Interviewer: What surface does this 91-residue minibinder cover on its target, a Roadblock/LC7 domain-containing protein from Flavobacteriaceae?

The target is: MPDLKEIQDLTNAEIVLMANEKGDIIDSINVEYDSNIALMTETAFTMCDELSQDLINGHLDQLVAKTSEGYFIANKIDSEFIILIASRDLSKLGLLLKYMSNIK

The starting binder is: MTREEYAEIRDERRFLREILPAVDNFAASNLSGAIANERRSDDGISEAEKERRIRRWERLFRELKRALNTVRRKISEDNAETDREERREHS

In silico complex, binder last:
């Protein structure tokens, strides 16, 4: 299972949390509003997963949203958990994506 | 708390308020694409079934918008309380 503190140290992330498929928080680091963020994340992930299944018959593993202010990543783990990371430090996005590819 | 600590809390809330709508914008684009895909689909699905699938997509989007608006309201309320606390401590 991923170490949330390690991810935060790697990426300088402002938000790191992990939730199960029902939206229950398993672990979080310094996250106000974590239940609302988890629900929002699960809903967005579900929409994109269903579209992926409809278009290419594939299951969604990862959702990435980039803005000029930062990025937001939702990554499925073990088909059961989603880890959410949000950070202002766009320079670390590539490193984070490499890290996440190793923990599936 | 110090004035700097209050400022840090507000800054973290501002970041959250500013980054999370990126998910909403992404989902809105996918909703548009999903509806277009359902209307163009030629997979033998009845028009009634297509309409049910479209309503499901629309419901998911409304749920996402509701969650975003809830976070915005909570941040607004919390910032107002934080302002009152800071004034009490540093006035």
């Amino acid at each position: 299972m991923p170490d949330l503190k390690e991810i935060q140290d790697l990426t300088n992330a402002e938000i790191v949390l992990m939730a199960n498929e029902k939206g229950d928080i398993i672990d979080s680091i310094n996250v106000e509003y974590d239940s609302n963020i988890a629900l929002m994340t699960e809903t967005a992930f579900t929409m994109c997963d269903e579209l992926s299944q409809d278009l290419i018959n594939g299951h969604l593993d990862q959702l990435v949203a980039k803005t000029s202010e930062g990025y937001f990543i939702a990554n499925k783990i073990d088909s059961e958990f989603i880890i959410l990371i949000a950070s202002r430090d766009l320079s670390k996005l590539g490193l984070l994506l490499k890290y996440m590819s190793n923990i599936k | 708390m110090t004035r700097e600590e209050y400022a840090e809390i507000r800054d973290e809330r501002r970041f959250l308020r500013e980054i999370l709508p990126a998910v909403d914008n992404f989902a809105a684009s996918n909703l548009s694409g999903a509806i277009a895909n359902e209307r163009r689909s030629d997979d033998g699905i009845s028009e009634a079934e297509k309409e049910r699938r479209i309503r499901r997509w629309e419901r998911l989007f409304r749920e996402l918008k509701r969650a975003l608006n809830t976070v915005r309201r909570k941040i607004s309320e919390d910032n107002a309380e934080t302002d009152r606390e800071e004034r009490r401590e540093h006035s």

Designer: Its two helices lie across a largely hydrophobic face, formed by the target's helical residues M40, M47 and L51 and strand residues such as L63 and F72. Target loops carrying E32, Y33 and R88 border it. All the structures and shifts in binding here come from computation, not measurement.

Interviewer: The starting binder is the current lead. In its first helix, A22 just grazes target A65 and T67. What is the predicted effect of A22L on binding?

Designer: Negative. The variant has no reliable modelled placement, so I can only infer that leucine is too bulky this close to the target's strands.

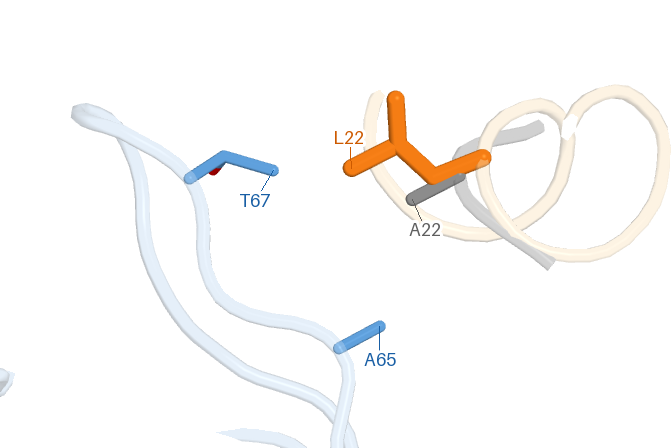
A22L near target A65 and T67, with the old side chain gray, the new one orange and target residues blue. These views use one predicted model apiece and draw its polar contacts as dashes; the text follows the consensus of the predictions, so the two can differ.

Interviewer: L64, in the second helix, rests on target M40 and T43. How would L64F alter engagement?

Designer: It leaves predicted engagement about the same. The ring also reaches target A44, without evident benefit, so leucine stays.

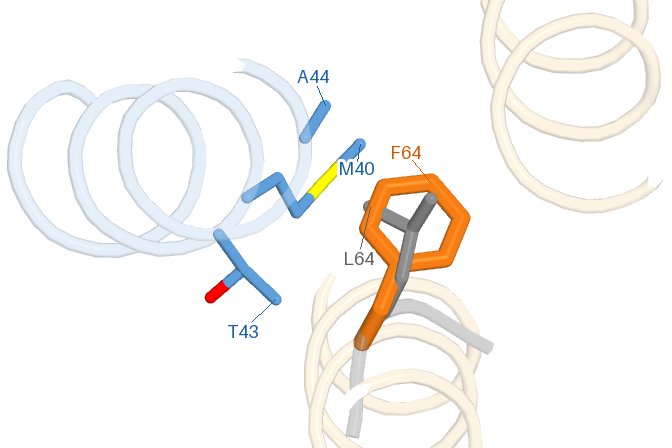
L64F with target M40, T43 and A44.

Interviewer: F15, in the first helix, sits against target E14, A86, S87 and R88. Can F15I out-bind the current lead?

Designer: No, it is predicted to fall short, and its contacts are uncertain. A shorter, branched side chain probably cannot cover the same patch.

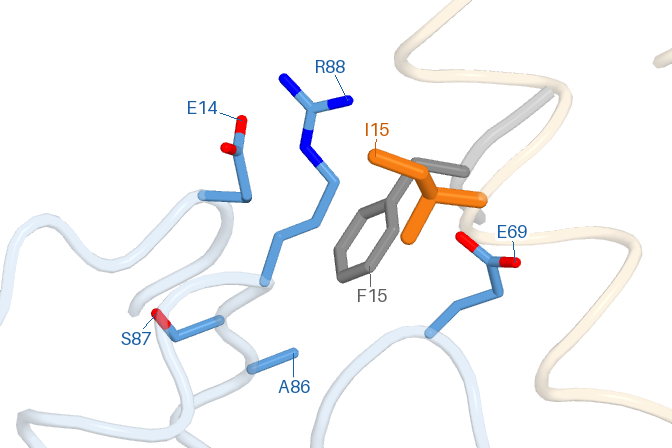
F15I with target E14, A86, S87 and R88.

Interviewer: F15L puts leucine in place of that same ring. Is binding up, down or flat?

Designer: Down, in the prediction, with no dependable structure. Moving the branch point doesn't rescue it, which suggests that hydrophobicity alone is insufficient.

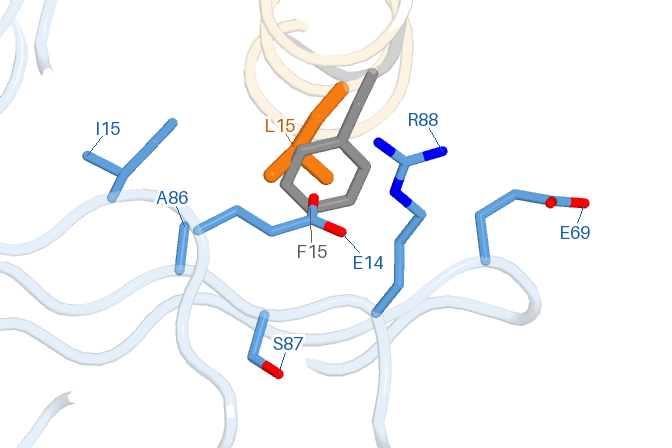
F15L with target E14, I15, A86 and R88.

Interviewer: And in which direction does F15H, facing that patch, move binding?

Designer: Downward: predicted binding deteriorates, and the placement is again unclear. Histidine is aromatic but smaller and more polar, so the patch seems to prefer a large, nonpolar ring.

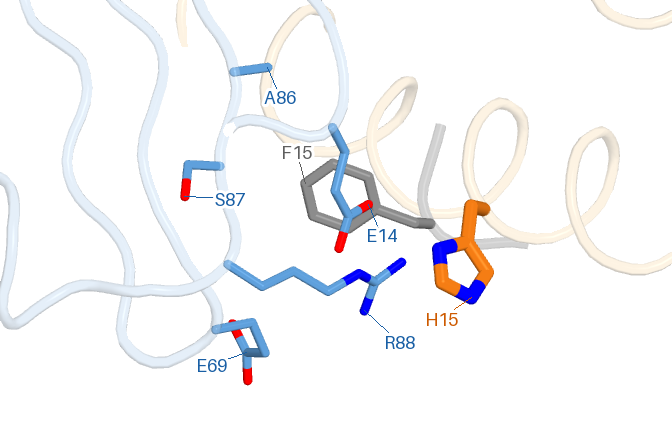
F15H with target E14, A86, S87 and R88.

Interviewer: D78, in the second helix, lies against target Y33 and hydrogen-bonds to it. What is the effect of D78G?

Designer: Positive, as predicted, and this becomes the current lead. Glycine hardly reaches Y33. Binder K74 trades its hydrogen bond to target N36 for a backbone hydrogen bond with Y33, while binder L16 loses touch with Y33. Removing the aspartate may let that loop settle more comfortably.

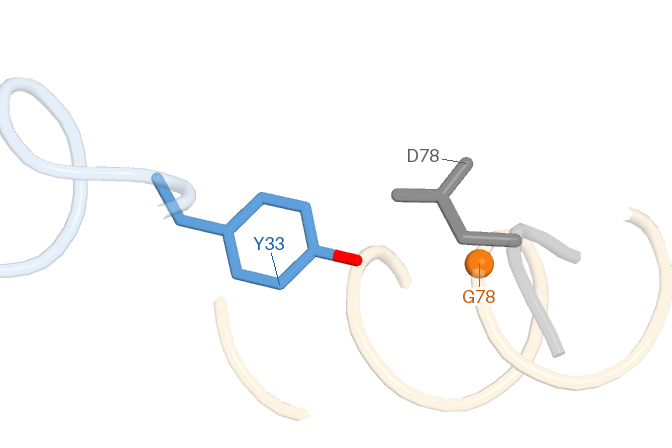
D78G beside target Y33.

Interviewer: E12, in the first helix, only brushes target R88. How would E12D affect engagement?

Designer: It greatly weakens predicted engagement, leaving no trustworthy bound arrangement. The charge is conserved, and so faint a contact doesn't explain the loss. Aspartate's lower helix propensity might contribute.

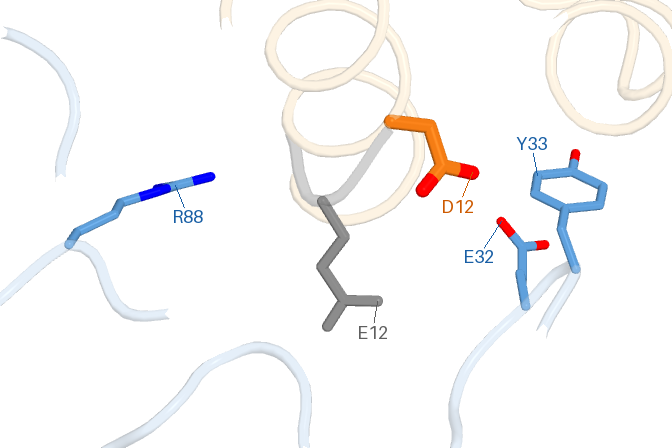
E12D overlaid on the current lead's pose, near target E32, Y33 and R88.

Interviewer: With D78G in place, binder L64 touches target M40, T43 and A44. Can L64F out-bind the current lead in this setting?

Designer: Yes, it is predicted to, and the change is carried forward. Phenylalanine keeps those three partners. Elsewhere, binder I19 gains target G70, binder N30 gains target C48, and binder E18 stops pressing against the like-charged target E69. The ring may reseat the binder in a way that depends on the rest of the sequence.

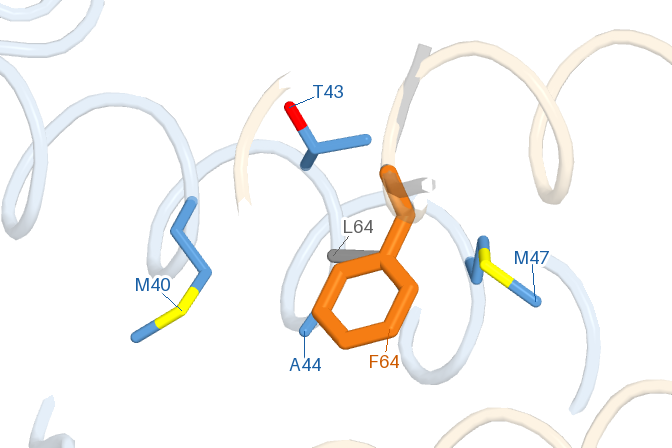
L64F with target M40, T43, A44 and M47.

Interviewer: R13, in the first helix, makes a salt bridge with target E32 and a hydrogen bond to target Y33. Up, down or flat for R13V?

Designer: Sharply down, by prediction. No clear binding mode emerges, and valine can supply neither polar interaction, which is the likely cost.

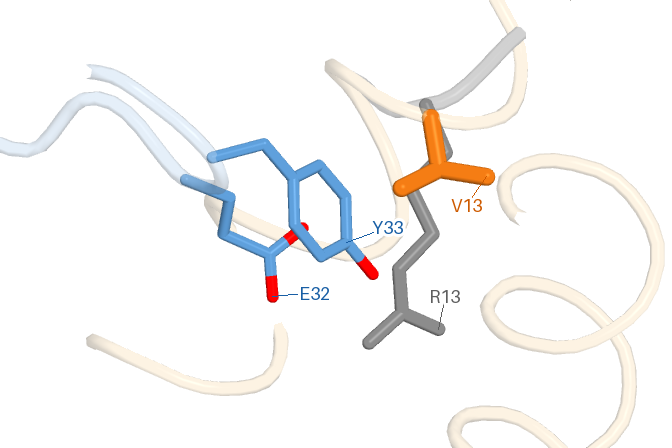
R13V overlaid on the current lead's pose, beside target E32 and Y33.

Interviewer: K74, in the second helix, lies along target Y33 and N36 and has that backbone hydrogen bond with Y33. Which way does K74M take binding?

Designer: Steeply downward, as computed, with the new contacts unresolved. Methionine offers similar length but no charged, hydrogen-bonding tip, so that tip probably matters.

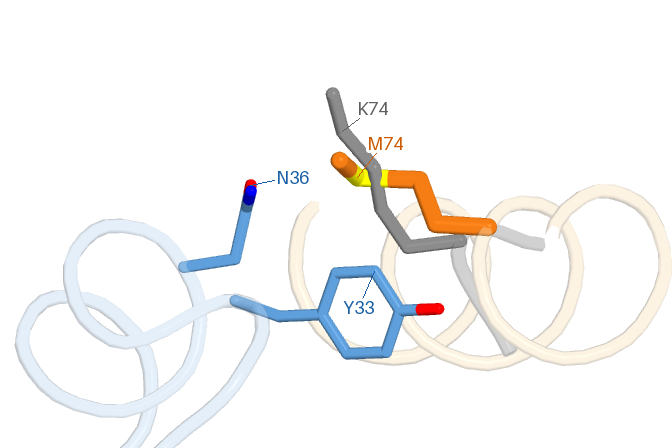
K74M with target Y33 and N36.

Interviewer: Back at binder A22, which skims target A65 and T67, what is the effect of A22M?

Designer: Strongly negative, in the prediction. Methionine reaches target T67, G70, Y71 and F72, but binder I19 loses G70 and Y71, and binder R13 loses its hydrogen bond to target Y33. The larger side chain appears to gain contacts by displacing more useful ones.

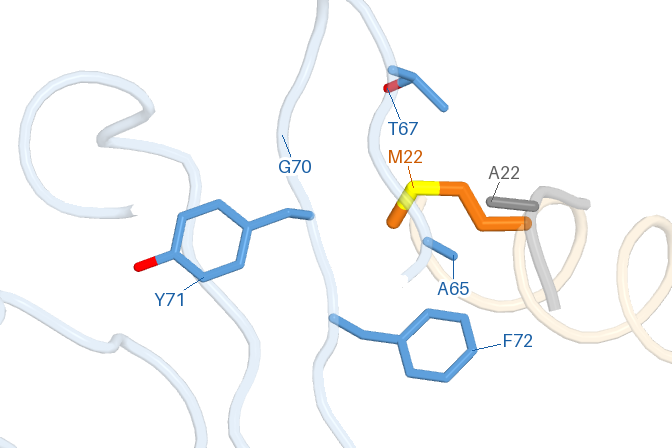
A22M with target A65, T67, G70, Y71 and F72.

Interviewer: F26, in the first helix, contacts target C48 and L63. How would F26L alter engagement?

Designer: It greatly strengthens predicted engagement and joins the current lead. Leucine keeps only L63, while binder N30 gains target M47 and binder F64 loses target T43. The ring may have been too large for this spot, though the contacts alone don't account for so big a gain.

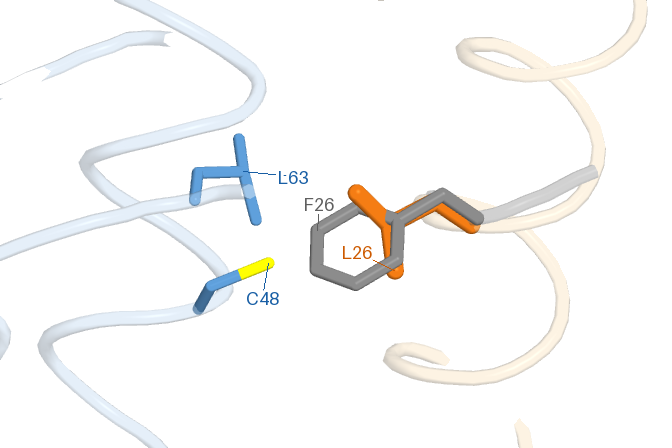
F26L with target C48 and L63.

Interviewer: L16, in the first helix, leans on target I37. Can L16Q out-bind the current lead?

Designer: No, it is expected to fall far short. Its placement is uncertain, but a polar amide is probably a poor partner for isoleucine's hydrocarbon surface.

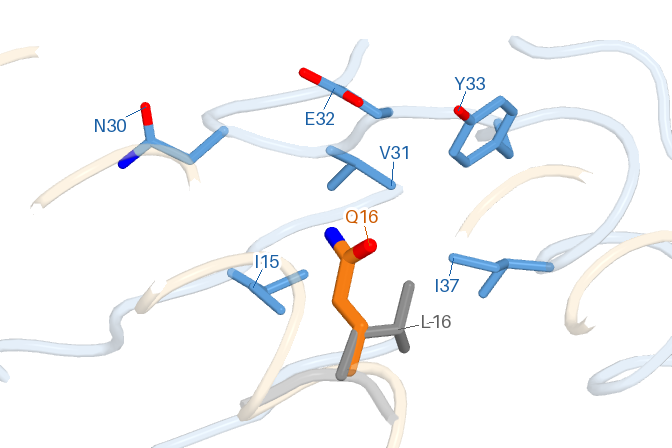
L16Q with target I15, E32, Y33 and I37.

Interviewer: Nearby, binder D11 holds target R88 through a salt bridge and a backbone hydrogen bond. Is D11E up, down or flat?

Designer: Flat, as modelled, so aspartate stays. Glutamate keeps the salt bridge and drops the hydrogen bond, suggesting that the charge pairing matters more.

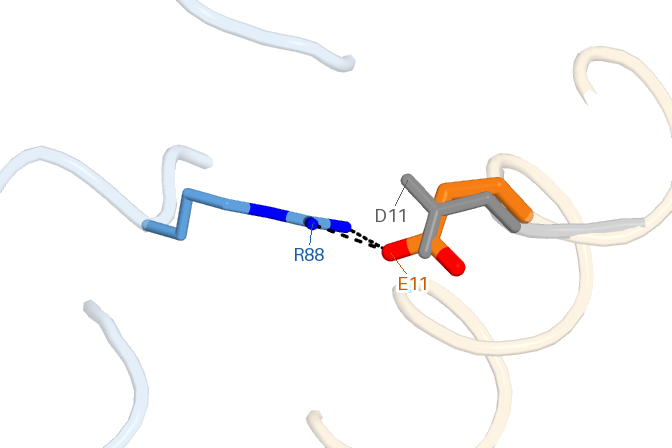
D11E beside target R88.

Interviewer: I19, in the first helix, covers target G70 and Y71. In which direction does I19K move binding?

Designer: Far downward, by prediction, with no settled pose. Glycine leaves the strand's surface open to close packing, and burying a charge there is probably costly.

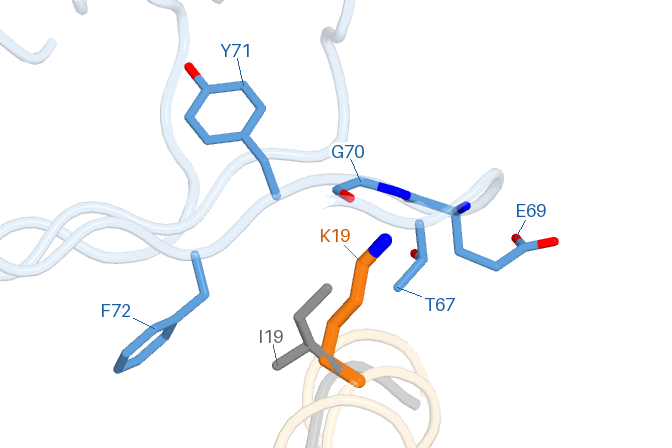
I19K overlaid on the current lead's pose, near target E69, G70 and Y71.

Interviewer: Further along that helix, N30 meets target M47, C48 and L51. What is the effect of N30P?

Designer: Neutral in the prediction, so it isn't kept. Proline only grazes L51, and binder N37 and W57 lose target L55 and M47 respectively. However, binder L26 gains target A65 and F72, binder A27 gains M47, and binder E38 moves away from the like-charged target D54. Proline often distorts helices, and here the shifts may cancel.

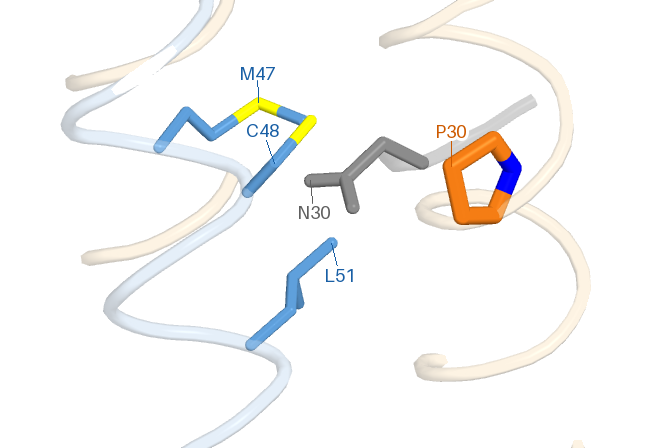
N30P with target M47, C48 and L51.

Interviewer: How would N30L, replacing the same asparagine, affect engagement?

Designer: It weakens modelled engagement severely. Leucine retains target M47 and C48 but not L51. Binder A27 and F64 gain target M47 and T43 respectively, yet binder I19 loses target G70 and Y71, and binder N37 loses target L55. As with A22M, dislodging I19 may be the expensive part.

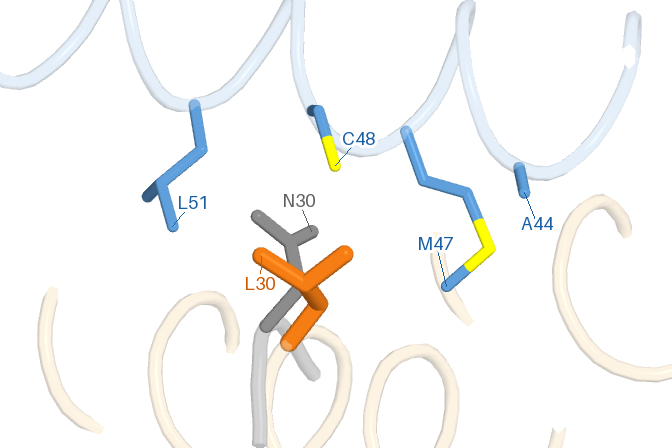
N30L with target A44, M47, C48 and L51.

Interviewer: A67, in the second helix, sits against target L39 and M40. Can A67F out-bind the current lead?

Designer: No, its predicted binding is far weaker, and it cannot be placed reliably. The helices probably approach too closely here to admit a ring.

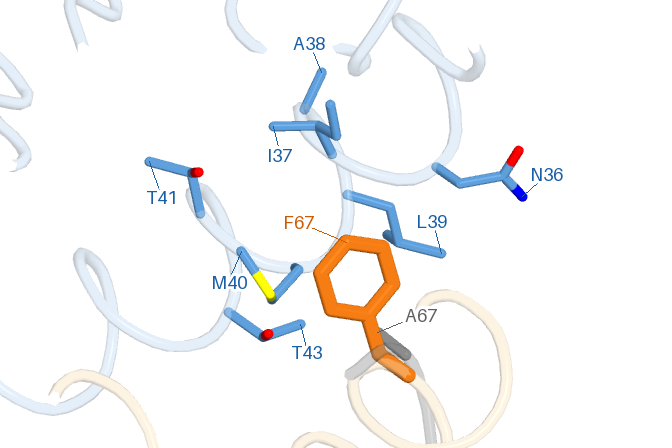
A67F overlaid on the current lead's pose, near target N36, L39, M40 and T43.

Interviewer: A27, in the first helix, has only a glancing contact with target M47. Up, down or flat for A27M?

Designer: Flat, as computed, so alanine stays. Methionine reaches target A44, M47 and C48, and binder A34, W57 and L60 gain target L51, D54 and E50 respectively. But binder N30 loses M47, C48 and L51, so it looks like an even trade.

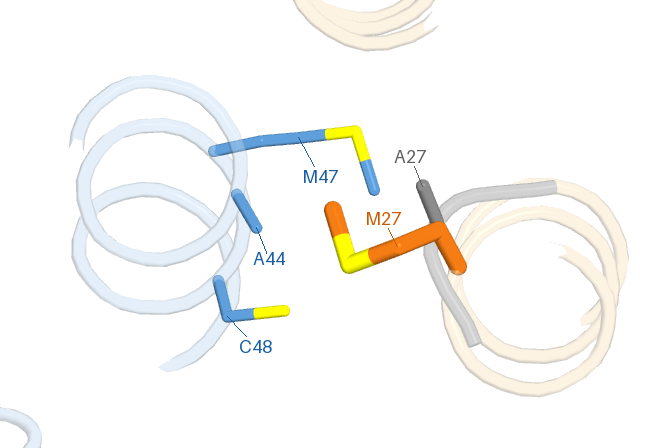
A27M with target A44, M47 and C48.

Interviewer: Which design comes out best overall?

Designer: D78G+L64F+F26L, which is predicted to bind far better than the start and has a confidently modelled interface.

Its sequence is: MTREEYAEIRDERRFLREILPAVDNLAASNLSGAIANERRSDDGISEAEKERRIRRWERLFREFKRALNTVRRKISEGNAETDREERREHS

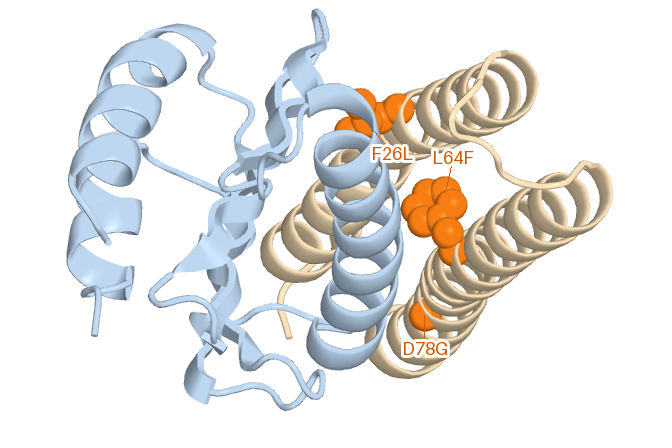
The final complex, with the target pale blue, the binder pale orange and D78G+L64F+F26L as orange spheres.

Interviewer: So what does this target want from a binder?

Designer: The predictions favor a hydrophobic face sized position by position. On the binder, that means phenylalanine at 15, nonpolar L16 and I19, leucine rather than phenylalanine at 26, and small alanines at 22 and 67. Phenylalanine at 64 helps once glycine is at 78. At the target's loops, they favor binder R13 and K74 for their polar contacts, while either acidic residue serves at 11.

They disfavor bulk at binder positions 22 and 67, a polar or charged replacement at 16 or 19, leucine at 30 and shortening E12 to aspartate. Position 27 tolerates methionine and 30 tolerates proline, but neither improves predicted binding. Above all, avoid adding contacts in a way that pulls binder I19 off the target's strand.